The target was a bacterial HNH nuclease domain-containing protein.

Target sequence: MNYKQKYLKHFGYGEQDFVPCEICGKTANGGVHHIKSKGRGGSDNIENLAGLCIGCHNDCHNEILSERDMLYIHKRFMVATTGPMGKKL

Starting nanobody, numbered sequentially rather than by an antibody scheme: EVQLLESGGGLVQPGGSLRLSCAASGRRFSTYAIGWFRQAPGKGREFVATISKDGGTTYYGDSVKGRFTISRDNSKNTAYLQMNSLRAEDTAVYYCAAALGGYPLLDTPSWYDYWGQGTQVTVSS

In silico complex, binder last:
């Protein structure tokens, strides 16, 4: 199972489902982003994968959003959507 | 980090309008979602509205939908809440808040990292 399929499965998205950007809620058309890049030793573990829209994905590449920012954002997203108090919009 | 300061509150008659401003100082305003919450005496904080960091996505509480409009101008480090058709039940202290991420919980006060000190809105004849 590739990392994009792992992401969809973990959050309960079907392959045809709307996938929201973890930051802004728009369609995650920027794909599944490695928070720590594979070239810097980043893993395909769910803790390192965030679905993002193109705009928010670009903010990561342009260093407007740091790796630390994205780890914080993604951790809160996981708590909000898959924990005991999970909530979907 | 960001520091937030609300302004534009006041006394207004029912049916009137006010525009609140949330001026940000500090770094990276354009990375935060901005929310407005309100608190009436003896009540908890109620979600009013939120806007994504780029302004492209907005959400409103059911009690204000259709009457209030949230907006932002990242070049001025400011967010706005336009309040139309005001009612006595809108009387509250209005707070702006900033969150780094947190999309599915933007209606939840505990997910906002930074808070303004509030501005009073009073709707009374």
């Amino acid at each position: 199972m590739n990392y994009k399929q792992k992401y969809l499965k973990h959050f309960g998205y079907g392959e045809q489902d709307f996938v929201p950007c973890e930051i802004c809620g728009k369609t995650a058309n920027g794909g599944v982003h490695h928070i720590k890049s594979k070239g810097r030793g980043g893993s395909d573990n769910i803790e390192n994968l965030a679905g993002l829209c193109i705009g928010c994905h670009n903010d990561c590449h342009n260093e407007i959003l740091s790796e630390r920012d994205m780890l914080y954002i993604h951790k809160r997203f996981m708590v909000a959507t898959t924990g005991p108090m999970g909530k979907k919009l | 980090e960001v520091q937030l300061l609300e302004s534009g509150g006041g006394l207004v008659q029912p049916g009137g309008s006010l525009r609140l401003s949330c001026a940000a100082s500090g770094r990276r305003f354009s990375t935060y979602a901005i929310g407005w919450f309100r608190q009436a005496p003896g009540k908890g904080r109620e979600f009013v509205a939120t806007i994504s960091k780029d302004g492209g996505t907005t959400y409103y509480g059911d009690s204000v939908k259709g009457r209030f409009t949230i907006s932002r101008d990242n070049s001025k480090n400011t967010a706005y809440l336009q309040m139309n058709s005001l009612r006595a039940e809108d009387t509250a202290v209005y707070y702006c808040a900033a969150a780094l991420g947190g999309y599915p919980l933007l209606d939840t006060p505990s997910w906002y990292d930074y808070w303004g000190q509030g501005t009073q809105v009073t709707v009374s004849s």

All structures and effects on binding were computed, and none was measured experimentally.

## Trial 1: Positions 28 and 100

When arginine 28 was mutated to leucine and leucine 100 to aspartate, predicted binding was far poorer. The binder's Arg28, in CDR1, had formed a salt bridge with target Asp69, while Leu100, in CDR3, had rested against target Asp69, Tyr72 and Ile73. The variant could not be placed reliably, plausibly because it removed a positive partner of Asp69 and introduced a negative charge beside it. The starting design remained the current lead.

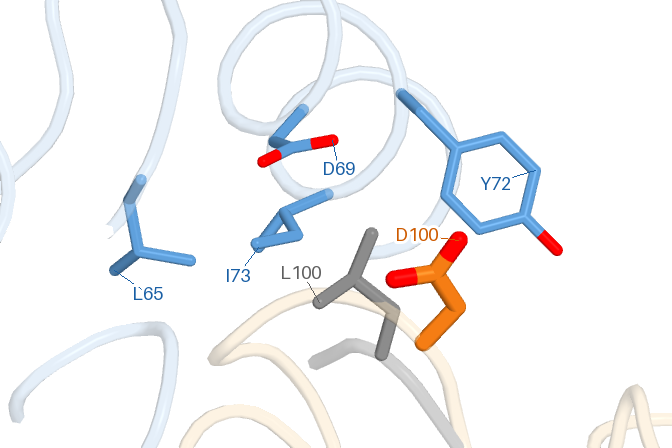
Leucine 100 to aspartate, overlaid on the earlier pose, with the old side chain gray, the new one orange and target Leu65, Asp69, Tyr72 and Ile73 blue. Throughout, dashed lines are the polar contacts of just the one model drawn; the text counts only contacts that most of the models share.

## Trial 2: Positions 31 and 54

As for threonine 31 to glycine and aspartate 54 to glycine, modelled binding worsened. Thr31 had contacted target Ile64 and Leu65, and Asp54, in CDR2, had paired with target Lys26. No dependable pose emerged. Glycine offers neither a side-chain surface nor a charge, and may also have loosened both loops.

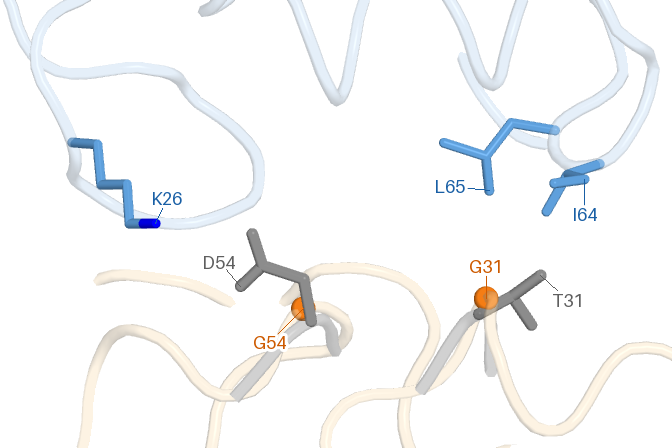
Threonine 31 and aspartate 54 to glycine, with target Lys26, Ile64 and Leu65.

## Trial 3: Positions 105 and 113

In the variant combining leucine 105 to tryptophan with aspartate 113 to tyrosine, predicted recognition of the target was much poorer. Within CDR3, Leu105 had lain against target Ala80 and Lys87, and Asp113 had hydrogen-bonded to target Tyr72. The larger aromatic groups may not have fitted, although the pose was too uncertain to show this.

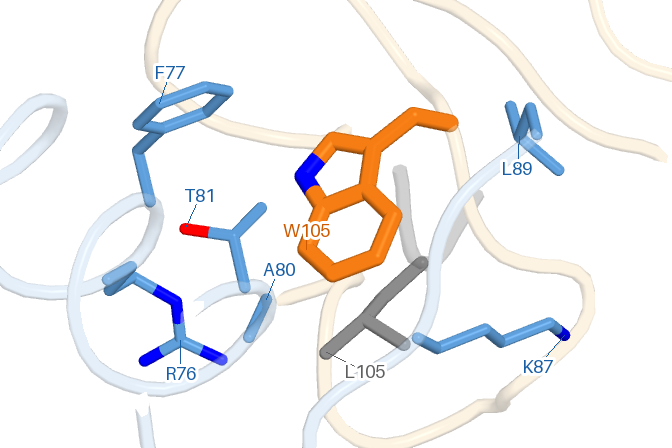
Leucine 105 to tryptophan, overlaid on the earlier pose, near target Arg76, Ala80 and Lys87.

## Trial 4: Positions 100 and 104

The prediction for leucine 100 to methionine with proline 104 to leucine was weaker binding. Leu100 had met target Asp69, Tyr72 and Ile73, and Pro104 had met target Phe77 and Thr81. Both replacements were hydrophobic, yet the variant had no reliable pose, suggesting that shape or rigidity mattered at one or both sites.

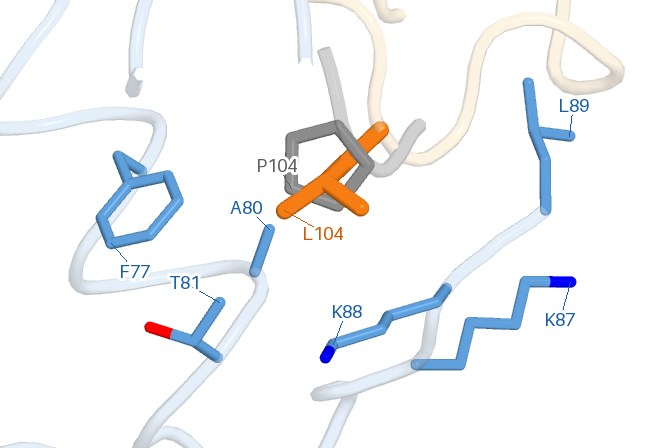
Proline 104 to leucine, with target Phe77, Ala80, Thr81 and Leu89.

## Trial 5: Positions 53 and 103

In the model, lysine 53 to arginine and tyrosine 103 to phenylalanine left the nanobody better at binding, and this variant became the current lead. Arg53 preserved the salt bridge to target Asp59 and the contacts with Ile23 and Cys56. Phe103 still lay against target Pro20, Cys24 and Gly25, but also reached Phe77 and Leu89. Removing the hydroxyl may have suited these nonpolar surroundings, although neither mutation was tested alone.

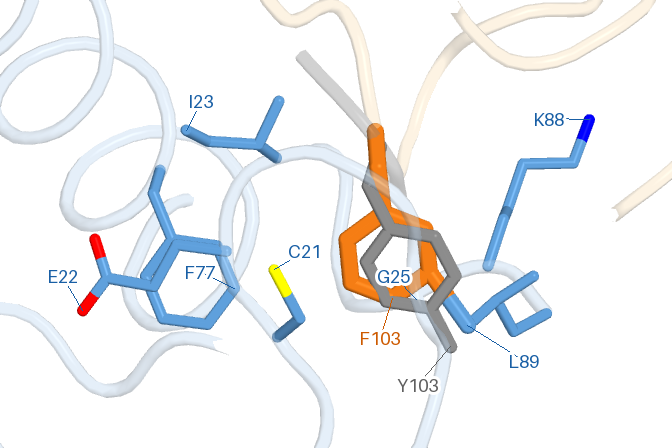
Tyrosine 103 to phenylalanine, with target Gly25, Phe77 and Leu89.

## Trial 6: Position 111

When tryptophan 111 was mutated to arginine, binding was expected to be poorer. Trp111, in CDR3, had leaned on target Arg76 and Ala80. Arginine kept the contact and backbone hydrogen bond with Arg76, but lost Ala80 and brought two positive charges together. Repulsion and the missing ring probably outweighed new contacts between binder Phe103 and target Ile23, and between binder Leu106 and target Leu89.

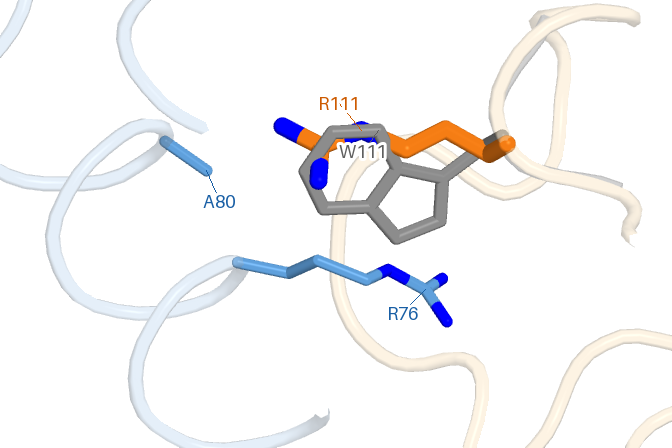
Tryptophan 111 to arginine, with target Arg76 and Ala80.

## Trial 7: Positions 28 and 30

For arginine 28 to glutamate with serine 30 to glycine, computed binding declined. The salt bridge from Arg28 to target Asp69 disappeared, and target Ile64 lost both its marginal contact with binder Ser30 and its packing with Thr31. Reversing the charge opposite Asp69 was a likely cause, though glycine may have contributed.

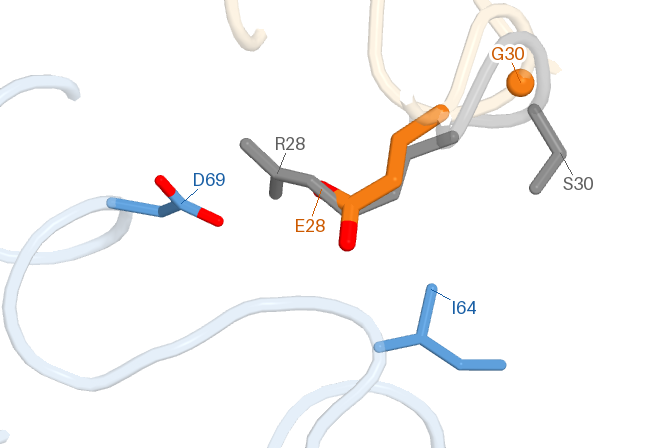
Arginine 28 to glutamate and serine 30 to glycine, with target Ile64 and Asp69.

## Trial 8: Positions 33, 103 and 108

In the variant carrying alanine 33 to tyrosine, phenylalanine 103 to glycine and threonine 108 to asparagine, modelled recognition was far poorer. Of the three original residues, only Phe103 had engaged the target steadily, spanning Pro20, Cys24, Gly25, Phe77 and Leu89. Deleting its ring offered the simplest explanation, but without a trustworthy pose or separate variants, the other mutations could not be excluded.

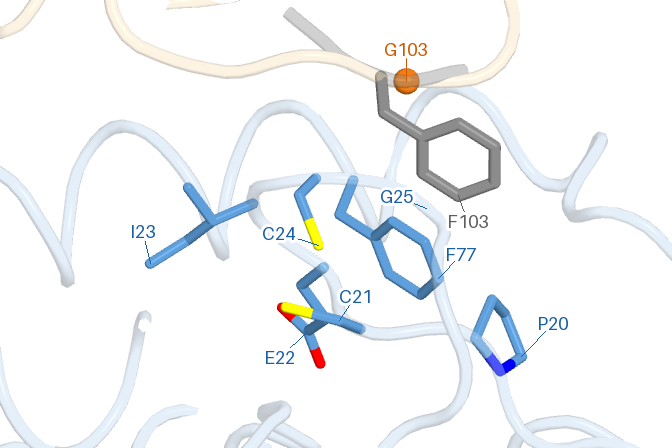
Phenylalanine 103 to glycine, with target Pro20, Cys24, Gly25 and Phe77.

## Trial 9: Positions 100 and 105

Leucine 100 to tyrosine together with leucine 105 to tryptophan was predicted to weaken binding greatly. Leu100 had fitted against target Asp69, Tyr72 and Ile73, and Leu105 against target Ala80. As with the earlier variant containing Trp105, no convincing complex was obtained. This helical surface may have had too little room for one or both rings.

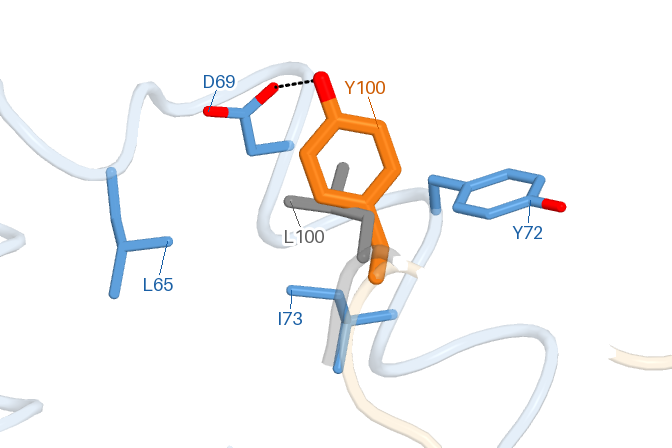
Leucine 100 to tyrosine, with target Leu65, Asp69, Tyr72 and Ile73.

## Trial 10: Positions 53, 103 and 107

In the model, arginine 53 to glycine, phenylalanine 103 to threonine and aspartate 107 to glutamate left the nanobody much worse at binding. Its placement was uncertain. Asp107 had lacked a steady contact in the current lead, so the likelier causes were removal of the side chain paired with target Asp59 and of the ring beside target Pro20 and Phe77.

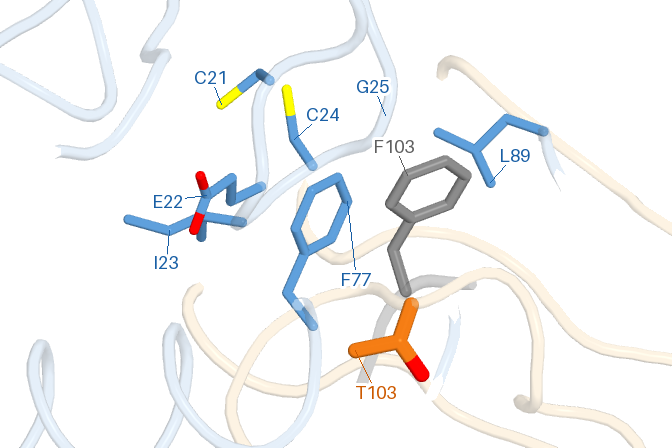
Phenylalanine 103 to threonine, with target Cys24, Gly25, Phe77 and Leu89.

## Trial 11: Position 105

When leucine 105 was mutated to isoleucine, predicted binding was comparable, and the current lead was retained. Isoleucine kept the contact with target Ala80 and added one with Lys87. The site apparently tolerated different branching in an aliphatic side chain of the same size.

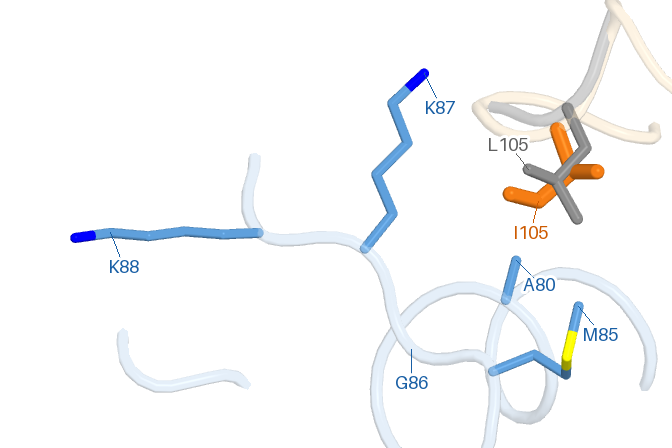
Leucine 105 to isoleucine, with target Ala80, Met85 and Lys87.

## Trial 12: Positions 28 and 54

In the case of arginine 28 to threonine and aspartate 54 to serine, modelled binding worsened. The short, neutral replacements made no persistent contacts, and the respective salt bridges to target Asp69 and Lys26 were lost. The binder's Arg27 took over the pairing with Asp69, but this apparently did not compensate fully.

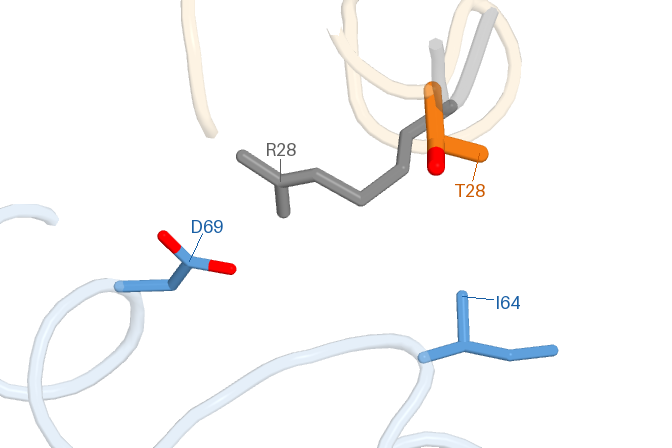
Arginine 28 to threonine, with target Ile64 and Asp69.

## Trial 13: Positions 31 and 59

In the variant with threonine 31 to isoleucine and tyrosine 59 to leucine, predicted recognition was better, and both mutations were carried forward. Ile31 met the same target residues as threonine, Ile64 and Leu65, and probably matched their hydrophobic character better. Tyr59 had only grazed target Leu89, and Leu59 made no lasting contact. Elsewhere, binder Arg28 gained a hydrogen bond to the backbone of target Ile64, while target Lys87 gained packing from Leu105 and a salt bridge from Asp107. The benefit could not be assigned to either mutation alone.

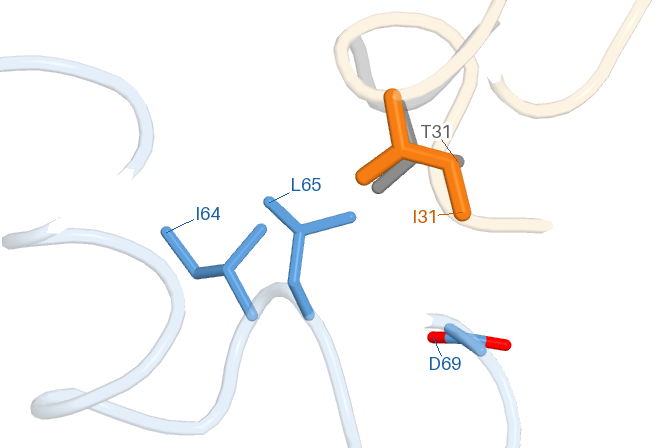
Threonine 31 to isoleucine, with target Ile64, Leu65 and Asp69.

## Trial 14: Positions 101 and 104

Glycine 101 to asparagine with proline 104 to asparagine was expected to weaken binding. Position 101 only skimmed the target before and after. Pro104 had covered target Phe77, Ala80, Thr81 and Leu89, whereas Asn104 retained just Phe77 and Leu89, suggesting that an amide suited this largely nonpolar patch poorly. Among other shifts, binder Phe103 gained backbone hydrogen bonds to target Glu22 and Ile23, but Asp107 lost its salt bridge to target Lys87.

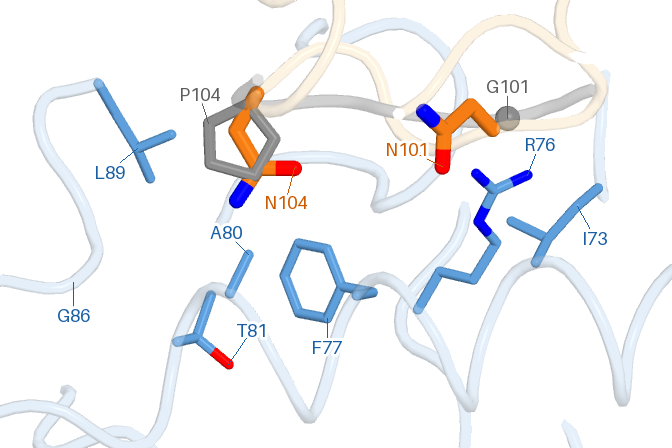
Glycine 101 and proline 104 to asparagine, with target Ile73, Arg76, Phe77 and Leu89.

## Trial 15: Positions 53, 103 and 107

In the model, arginine 53 to asparagine, phenylalanine 103 to leucine and aspartate 107 to glycine made the nanobody a far poorer binder. The salt bridges from Arg53 to target Asp59 and from Asp107 to target Lys87 vanished. Asn53 merely brushed the target, and Leu103 failed to reproduce the ring's packing against target Pro20, Gly25 and Leu89. The smaller side chains seemed unable to reach their partners.

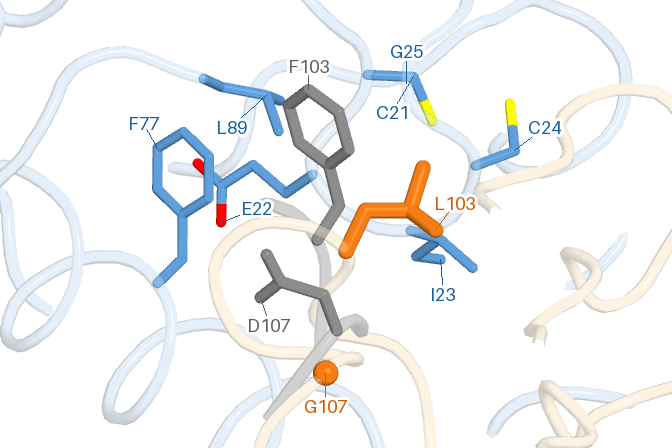
Phenylalanine 103 to leucine and aspartate 107 to glycine, with target Cys24, Gly25 and Leu89.

## Trial 16: Position 112

When tyrosine 112 was mutated to aspartate, computed binding was far poorer. Tyr112 had made only glancing contact with target Arg76, whereas Asp112 lay against target Tyr72 and hydrogen-bonded to it. However, binder Trp111 lost its packing and backbone hydrogen bond with Arg76, and Leu105 shifted from target Lys87 to Arg76. The tyrosine may therefore have supported the conformation of CDR3.

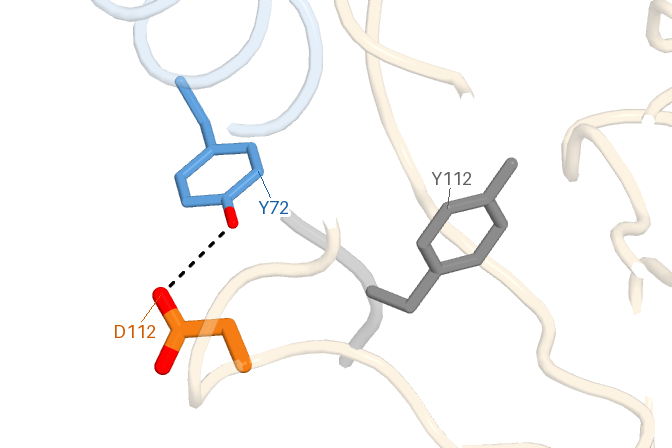
Tyrosine 112 to aspartate beside target Tyr72, with the earlier binder overlaid on the new pose.

## Trial 17: Position 108

For threonine 108 to tryptophan, predicted binding improved, and the variant became the current lead. Thr108 had scarcely reached target Lys87, and Trp108 had no consistent partner on the target. Binder Leu100 gained a backbone hydrogen bond to target Arg76, while Pro104 and Asp113 lost some packing. These contacts did not clearly explain the improvement.

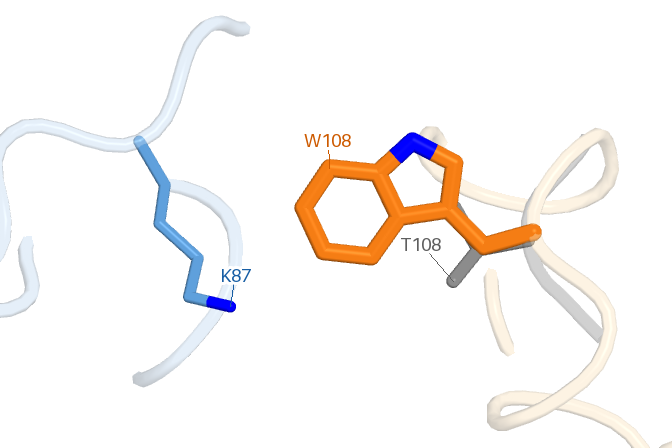
Threonine 108 to tryptophan, with target Lys87.

## Trial 18: Positions 53, 57 and 104

Arginine 53 to tyrosine, threonine 57 to asparagine and proline 104 to isoleucine were together predicted to strengthen binding, and all were kept. Tyr53 maintained the packing against target Ile23, Cys56, Asp59 and Leu65, replacing the salt bridge to Asp59 with a hydrogen bond. Asn57 preserved the hydrogen bond to the backbone of target Cys24 and added contact with Lys26. Ile104 kept target Leu89, exchanged Thr81 for Pro20 and Phe77, and formed a backbone hydrogen bond with Lys87.

Backbone pairing also appeared between binder Gly102 and target Glu22 and Ile23, and between binder Phe103 and target Ile23, perhaps because removing proline let CDR3 settle differently. Meanwhile, the binder lost the Asp54 salt bridge and the hydrogen bonds recently gained by Arg28 and Leu100. The individual contributions of the mutations remained unresolved.

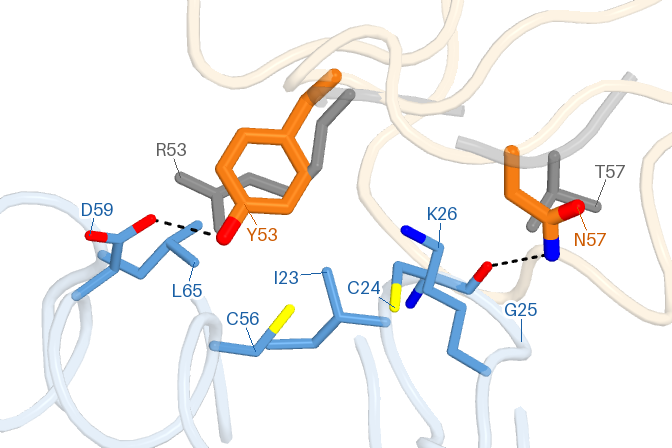
Arginine 53 to tyrosine and threonine 57 to asparagine, with target Ile23, Cys24, Lys26, Cys56, Asp59 and Leu65.

## The resulting design

The lead from trial 18 was the best design overall, with a confidently modelled interface and far better predicted binding than the start. It differed from the starting nanobody in carrying Ile31, Tyr53, Asn57, Leu59, Phe103, Ile104 and Trp108.

Final sequence: EVQLLESGGGLVQPGGSLRLSCAASGRRFSIYAIGWFRQAPGKGREFVATISYDGGNTLYGDSVKGRFTISRDNSKNTAYLQMNSLRAEDTAVYYCAAALGGFILLDWPSWYDYWGQGTQVTVSS

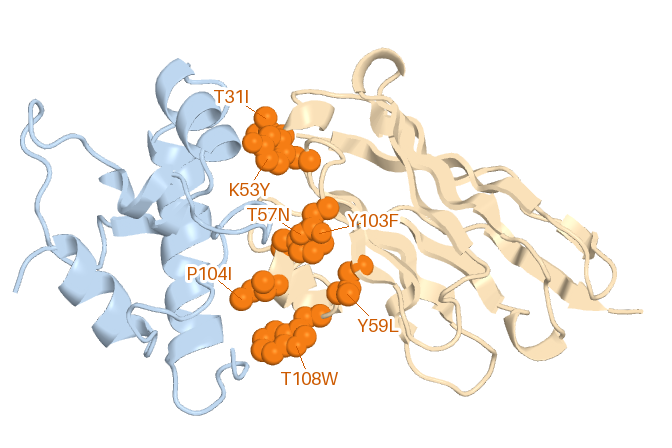
The final complex, with the target pale blue, the binder pale orange and the side chains that differ from the start as orange spheres.

## What the predictions favored

The predictions favored a hydrophobic CDR3 core: leucine at 100 against target Tyr72 and Ile73, phenylalanine at 103 against target Cys24 and Gly25, isoleucine at 104 against target Phe77 and Leu89, and leucine or isoleucine at 105 beside target Ala80. Single mutations supported tryptophan at 108 and 111 and tyrosine at 112, even where direct contact was slight.

Around this core, the preferred binder presented Arg28 to target Asp69, Ile31 to target Ile64 and Leu65, Asp107 to target Lys87, and Asp113 to target Tyr72 and Arg76. In CDR2, it had a long side chain at 53 that could both pack and bond with target Asp59, and a hydrogen-bonding residue at 57 for the backbone of target Cys24.

The predictions argued most directly against arginine at 111, next to target Arg76, and aspartate at 112. On the less certain evidence of combined mutations, they also disfavored replacing Arg28 or Leu100, shrinking residue 53 or 103, and placing asparagine at 104 or tryptophan at 105.